A minibinder for the MGS-like domain of carbamoyl phosphate synthase

The target is the MGS-like domain of the carbamoyl phosphate synthase large chain from Ralstonia nicotianae, part of the enzyme that supplies carbamoyl phosphate for arginine and pyrimidine synthesis.

Target sequence: SRLPEKGTVLMTVKDSDKPRAIEVARTLHTLGYPIVATRGTASAIEAAGIPVRVVNKVKDGRPHIVDMIKNGELALVFTTVDETRAAIADSRSIRTAALANRVTYYTTIAGARAAVEGLKHLQNLDVYDLQGLHASL

The starting binder has 65 residues, with two helices joined by a loop: MSPAEERRELLEDFRIFLAETADQLRDIARNPGGPSEESFRRITALGIAALPAVIRRLREIERRS

In silico complex, binder last:
Amino acid sequence: SRLPEKGTVLMTVKDSDKPRAIEVARTLHTLGYPIVATRGTASAIEAAGIPVRVVNKVKDGRPHIVDMIKNGELALVFTTVDETRAAIADSRSIRTAALANRVTYYTTIAGARAAVEGLKHLQNLDVYDLQGLHASL
Amino acid sequence: MSPAEERRELLEDFRIFLAETADQLRDIARNPGGPSEESFRRITALGIAALPAVIRRLREIERRS
């Protein structure tokens, strides 16, 4: 099967996850995945020299994360939360919208790190499949 | 980071990833609409790729140690 097309990845992570989120974003960028992030996360990613576009949290007005999910603009969502009531509510809205609109999501930075390792492997498989197909023609 | 520490972190990340993937698949199975073809392909492809990805990373760590 073919490697999935490279859609946009949303990142919104709690402060303690930001150092590892930069690593995730760098891998995504190297693989050619466009990145959007909420302001705090985007600031951290941009400061590391990685291109990123800012998207609003639900509470900050439209257009926001849930709009992008409903419009089919996102291929993956990485959302990690702290224990605040507001962050939990935002995360629930994002997860509910992602499930209803069939967008893959991960809610821990560990999950996101493993997911991008899988994406690296999938990209290698896609290149191998194309080279093998050409050789057989 | 030492090779032993790197291996431990990688395996823990993988374990957590599998747990999250299983939870999401269960949620999808309960959704009467089911996943879109693209979303289903993506999550199943990631789940299938996880083991060889971990094996590849473990072999790389071993070569450096």
């Amino acid at each position: 099967s073919r490697l999935p097309e490279k859609g946009t990845v949303l990142m919104t992570v709690k402060d303690s996850d930001k150092p590892r989120a930069i690593e995730v974003a760098r891998t995504l960028h190297t693989l050619g995945y466009p990145i959007v992030a909420t302001r705090g996360t985007a600031s951290a990613i941009e400061a590391a020299g990685i291109p990123v576009r800012v998207v609003n949290k639900v509470k900050d007005g439209r257009p926001h994360i849930v709009d992008m999910i409903k419009n089919g603009e996102l291929a993956l969502v990485f959302t990690t939360v702290d224990e605040t009531r507001a962050a939990i509510a935002d995360s629930r809205s994002i997860r509910t919208a992602a499930l209803a609109n069939r967008v893959t999501y991960y809610t821990t930075i560990a999950g996101a790190r493993a997911a991008v390792e899988g994406l690296k492997h999938l990209q290698n498989l896609d290149v191998y499949d194309l080279q093998g197909l050409h050789a057989s023609l | 980071m030492s090779p032993a520490e790197e291996r431990r972190e990688l395996l823990e990340d993988f374990r957590i990833f599998l747990a999250e993937t299983a939870d999401q698949l269960r949620d999808i199975a309960r959704n009467p609409g089911g996943p879109s073809e693209e979303s289903f392909r993506r999550i199943t492809a990631l789940g299938i790729a996880a083991l060889p990805a971990v094996i590849r990373r473990l072999r790389e760590i071993e070569r450096r140690s």

The site combines an extended stretch of the target, R102 to T108, with the helix that follows from A110 onward. Small and nonpolar residues line that helix (A110, G111, A114, A115, G118, L119), alongside the charged R113 and E117 and, farther on, H121. The binder's first helix runs past target R113 and Y106, its loop lies near R102, and its second helix returns past G118 and H121.

All structures and binding effects here are predictions from modelled interfaces, not measurements. Each mutant is made from, and compared with, the best design so far, which we call the parent.

The first mutant combines Q24I and I43E, and is predicted to impair binding. In the parent, binder Q24 lies against target Y105 and hydrogen bonds to its backbone, while binder I43 rests on target T104. Isoleucine cannot make that hydrogen bond, and glutamate brings a charge to a packing position. Either could be costly, but the mutant yields no reliable model of the complex and we cannot separate the two.

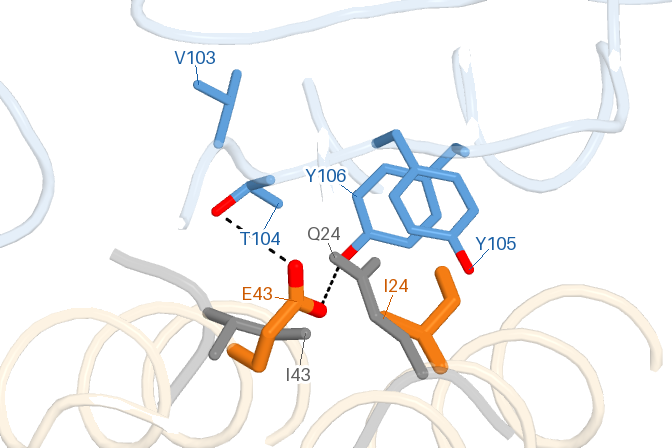
Q24I and I43E near target V103, T104, Y105 and Y106, with old side chains in gray, new ones in orange and target residues in blue. Only one of the repeated predictions is pictured each time, with dashes for its possible hydrogen bonds; a bond that most other predictions lack is treated as absent in the text.

With F17W, predicted binding is reduced. Binder F17, on the first helix, sits against target Y106, A114 and A115, a nonpolar patch that suits a phenyl ring. The tryptophan version cannot be placed on the target with confidence. Plausibly the larger indole needs more room than the patch offers.

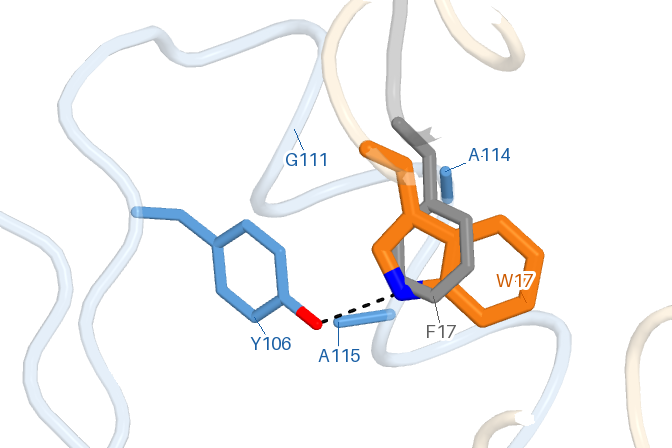
F17W beside target Y106, G111, A114 and A115.

Pairing D13N with F17I is expected to reduce affinity. Binder D13 normally touches target A110 and forms a salt bridge with R113, for which neutral asparagine lacks the charge. One helical turn along, isoleucine replaces the flat ring with a side chain branched close to the backbone. No convincing bound arrangement emerges, and this pair alone cannot tell us which mutation matters.

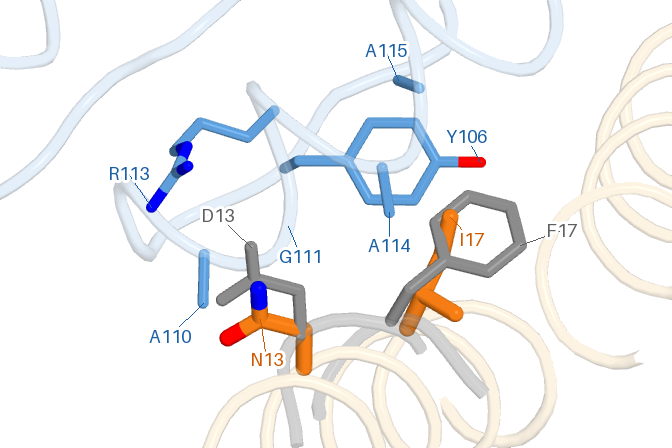
D13N and F17I with target Y106, A110, G111, R113, A114 and A115.

F14R is predicted to impair binding. Binder F14 only grazes target A114, so its interface contacts do not explain why the mutant has no dependable pose. The phenylalanine may help hold the binder's own helices together, a job for which a charged arginine is poorly suited.

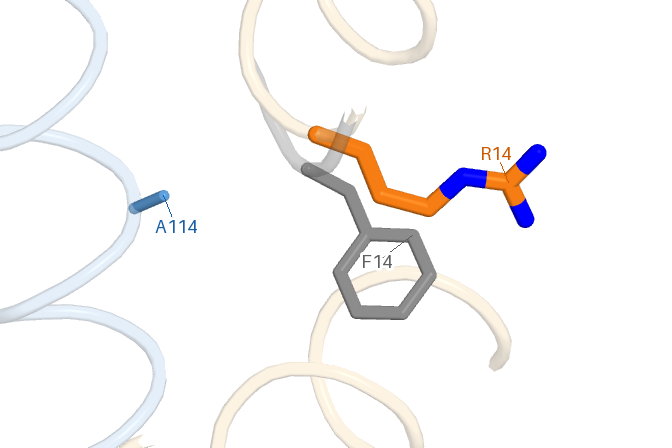
F14R near target A114.

After P35W, in the binder's loop, predicted binding is essentially unchanged. Proline just brushes target R102, and tryptophan does no more, although an indole can in principle stack against arginine. Elsewhere, binder I43 eases away from target T104. The added bulk finds nothing new to hold, and the parent stays.

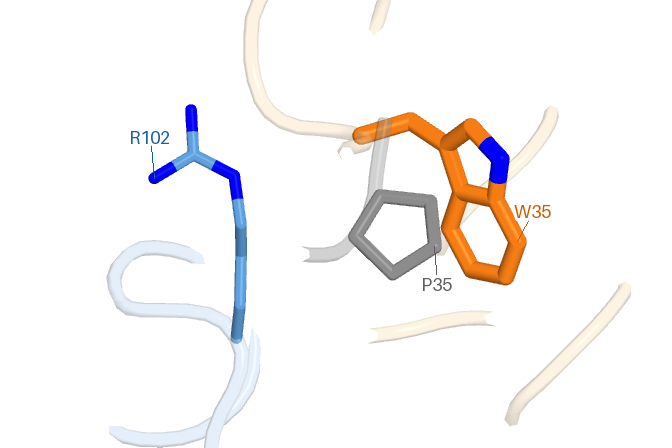
P35W near target R102.

Next comes F17S, for which predicted binding is reduced. Serine is too short and polar to cover target Y106, A114 and A115 as phenylalanine does, and the complex no longer models convincingly. Taken with the tryptophan result, this suggests that the position needs a nonpolar side chain of suitable size.

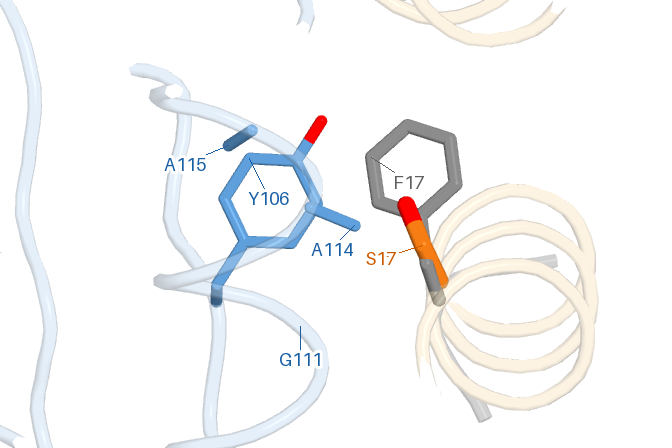
F17S beside target Y106, G111, A114 and A115.

G33D is predicted to improve binding. The parent's loop hydrogen bonds to target R102 through the backbone of G33 and G34. Both bonds disappear, and the aspartate has no persistent contact with the target. Instead, binder S36 hydrogen bonds to R102 and binder F17 extends its packing to target G111, while the bond from binder T21 to target Y106 and the contact of binder I43 with target T104 are lost. The benefit seems indirect, perhaps because replacing a flexible glycine changes the loop's preferred shape. This mutant becomes the parent.

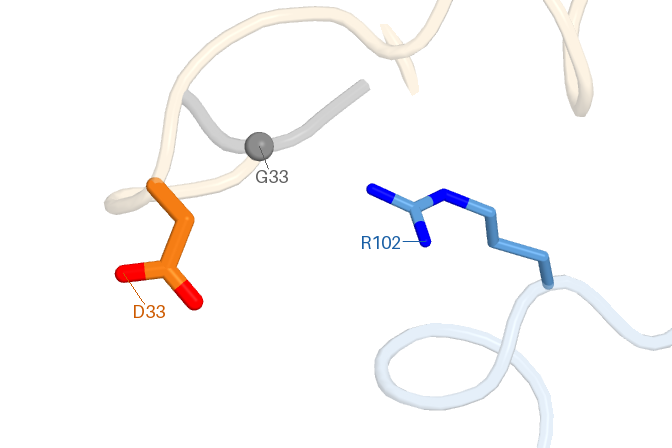
G33D near target R102.

With P52G, in the second helix, predicted binding is greatly improved. Binder P52 leans on target H121, whereas glycine hardly reaches it, so the contacts do not account for the gain. Proline inside a helix lacks a backbone amide hydrogen and tends to force a bend. Removing it may let the helix settle better on the target, even though glycine is itself a poor helix former. P52G is carried forward with G33D.

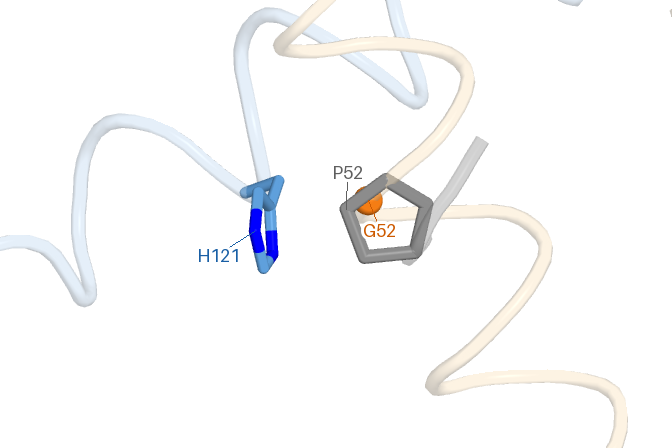
P52G beside target H121.

D13N, now on its own, is expected to reduce affinity. Asparagine still touches target A110, but the salt bridge to R113 is gone, as is the one between binder R57 and target E117. Since the two side chains are nearly the same size, the missing charge is the likely cause. This mutation could also have contributed to the earlier result with F17I.

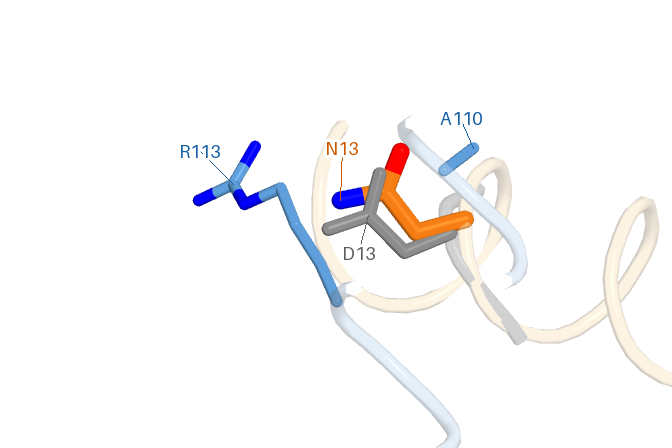
D13N with target A110 and R113.

I43L leaves predicted binding about where it was. In this parent, binder I43 only skims target T104 and Y106, and leucine does the same. Such a loose contact apparently does not distinguish the two isomers, and isoleucine is retained.

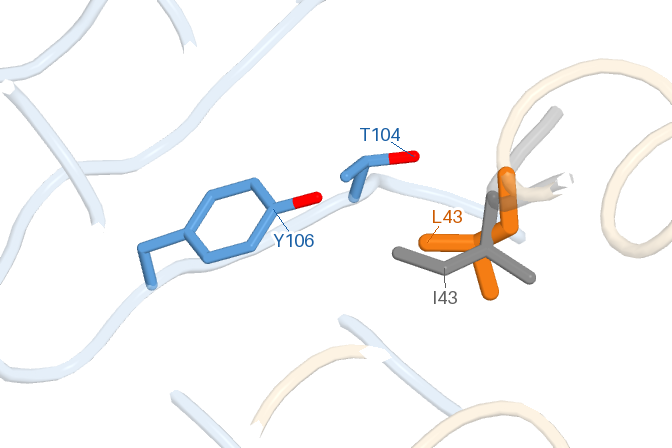
I43L near target T104 and Y106.

For F17L, predicted binding is effectively unchanged. Leucine keeps the packing against target Y106, A114 and A115 but gives up G111, and binder E9 now also lies against target R113. An aromatic ring therefore seems unnecessary here. Leucine presumably supplies the nonpolar surface that serine lacks without the bulk of tryptophan. The parent keeps F17.

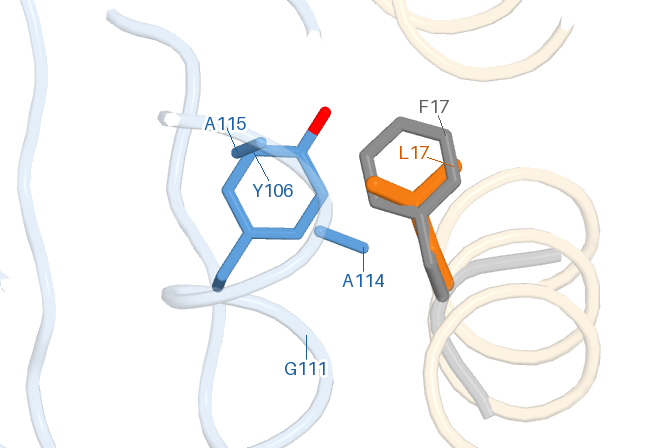
F17L beside target Y106, G111, A114 and A115.

Together, E38L and A53L are predicted to impair binding severely. Both are on the binder's second helix, where E38 lies against target R102 and A53 fits against target E117 and H121. The first mutation removes a negative charge beside an arginine, and the second puts a much larger group where a methyl already makes contact. Lost attraction and crowding are both plausible, but there is no trustworthy bound model, and neither mutation is tested alone.

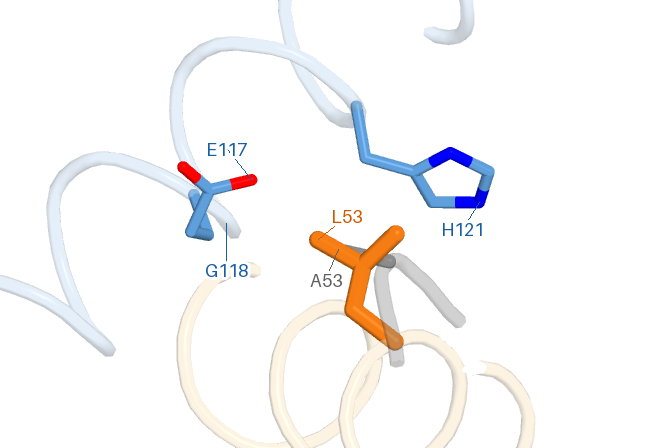
A53L with target E117, G118 and H121.

The combination of I16S and D27Y, both on the first helix, is expected to enhance affinity. Binder I16 packs against target T108 and A110; serine keeps the A110 contact and hydrogen bonds to T108, pairing one hydroxyl side chain with another. Binder D27 touches target L99 and hydrogen bonds to Y105; tyrosine gives up that bond but spans L99 and R102, both reasonable partners for a ring.

The neighbours adjust too. Binder T21 regains its bond to target Y106, the backbone of binder N31 bonds to target R102, and binder D13 packs more closely on target R113. Meanwhile, binder E20 loses its bonds to target T108, and binder F17 leaves target G111. We cannot credit either mutation individually, and both pass into the new parent.

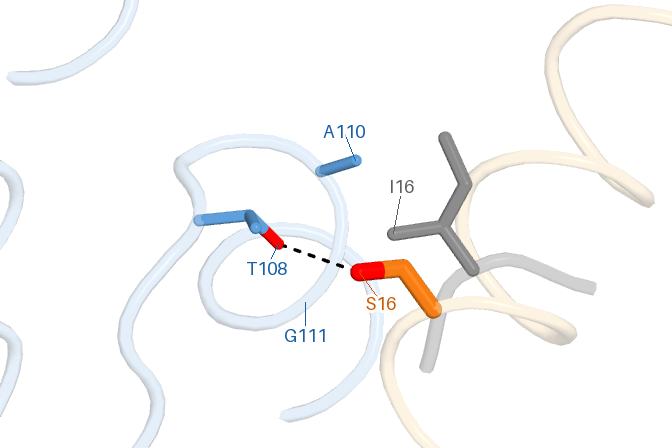
I16S with target T108, A110 and G111.

R56K makes no appreciable difference to predicted binding. Binder R56 is at the edge of the site, just within reach of target N124, and lysine keeps the charge while lightly touching N124 and H121. Binder R42 gains a bond to the backbone of target R102, and binder A49 loses contact with target H121. The position appears peripheral, and arginine stays.

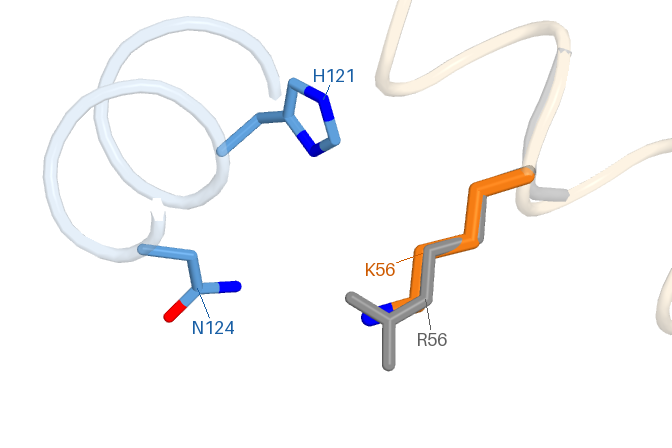
R56K near target H121 and N124.

With D13E, predicted binding is reduced. Glutamate preserves the salt bridge to target R113 and the packing on A110 and R113, and even reaches A114. However, binder S16 comes away from target A110, and the bridge from binder R57 to target E117 breaks, as it does with D13N. Charge alone is evidently not enough: the extra methylene may nudge the binder out of position, so aspartate's length seems to matter as well.

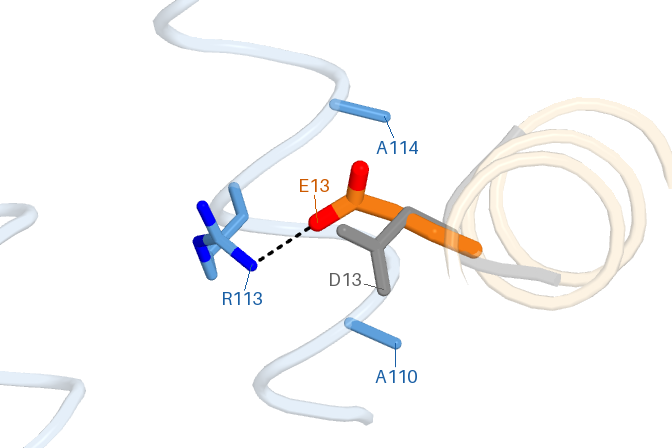
D13E with target A110, R113 and A114.

D33M with A49E is expected to reduce affinity sharply. At position 33 of the binder's loop, neither aspartate nor methionine holds a steady contact with the target. On the second helix, glutamate touches the same target G118, H121 and L122 as alanine, but places a larger, charged group on a mostly nonpolar patch, not far from target E117. Binder A53 loses target H121, the bridge from binder R57 to target E117 breaks, and binder P35 leaves target R102. A displaced second helix would fit these losses, but so might an altered loop, and the two mutations may both contribute.

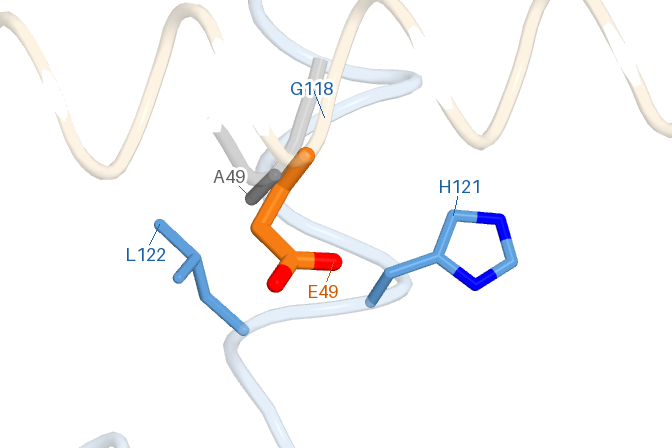
A49E with target G118, H121 and L122.

The best design overall carries I16S, D27Y, G33D and P52G. Its interface is modelled with confidence, and its predicted binding is far better than that of the starting binder: MSPAEERRELLEDFRSFLAETADQLRYIARNPDGPSEESFRRITALGIAALGAVIRRLREIERRS

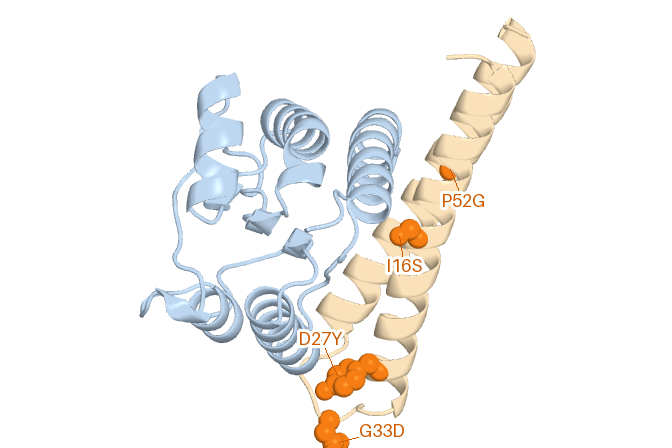
The final complex, with the target in pale blue, the binder in pale orange and the side chains that differ from the start as orange spheres.

For this target, the predictions favor a medium-to-large nonpolar side chain at binder position 17, against target Y106, A114 and A115. Phenylalanine or leucine serves, while tryptophan and serine are best avoided. They favor aspartate at binder position 13, opposite target R113, over both asparagine and glutamate. Salt bridges from binder E9 to target R20 and R113, and from binder R57 to target E117, accompany it, although those binder positions are never varied.

Along the target's extended stretch, the favored design offers hydrogen-bonding side chains: binder S16 to target T108, E20 to T107, T21 to Y106 and Q24 to the backbone of Y105. Binder Y27 covers target L99 and R102, with support only as a pair with S16. In the binder's loop, aspartate is preferred to glycine at 33, apparently for indirect reasons.

On the second helix, binder L46 covers target A115, G118 and L119, and small alanines at 49 and 53 fit beside target H121. Enlarging either alanine is a risk, though the evidence comes only from double mutants. Binder F14 should not become arginine, while positions 35, 43 and 56 tolerate the single substitutions tried. Finally, the predictions strongly favor glycine over proline at binder position 52, a reminder that backbone shape may matter here as much as an added contact.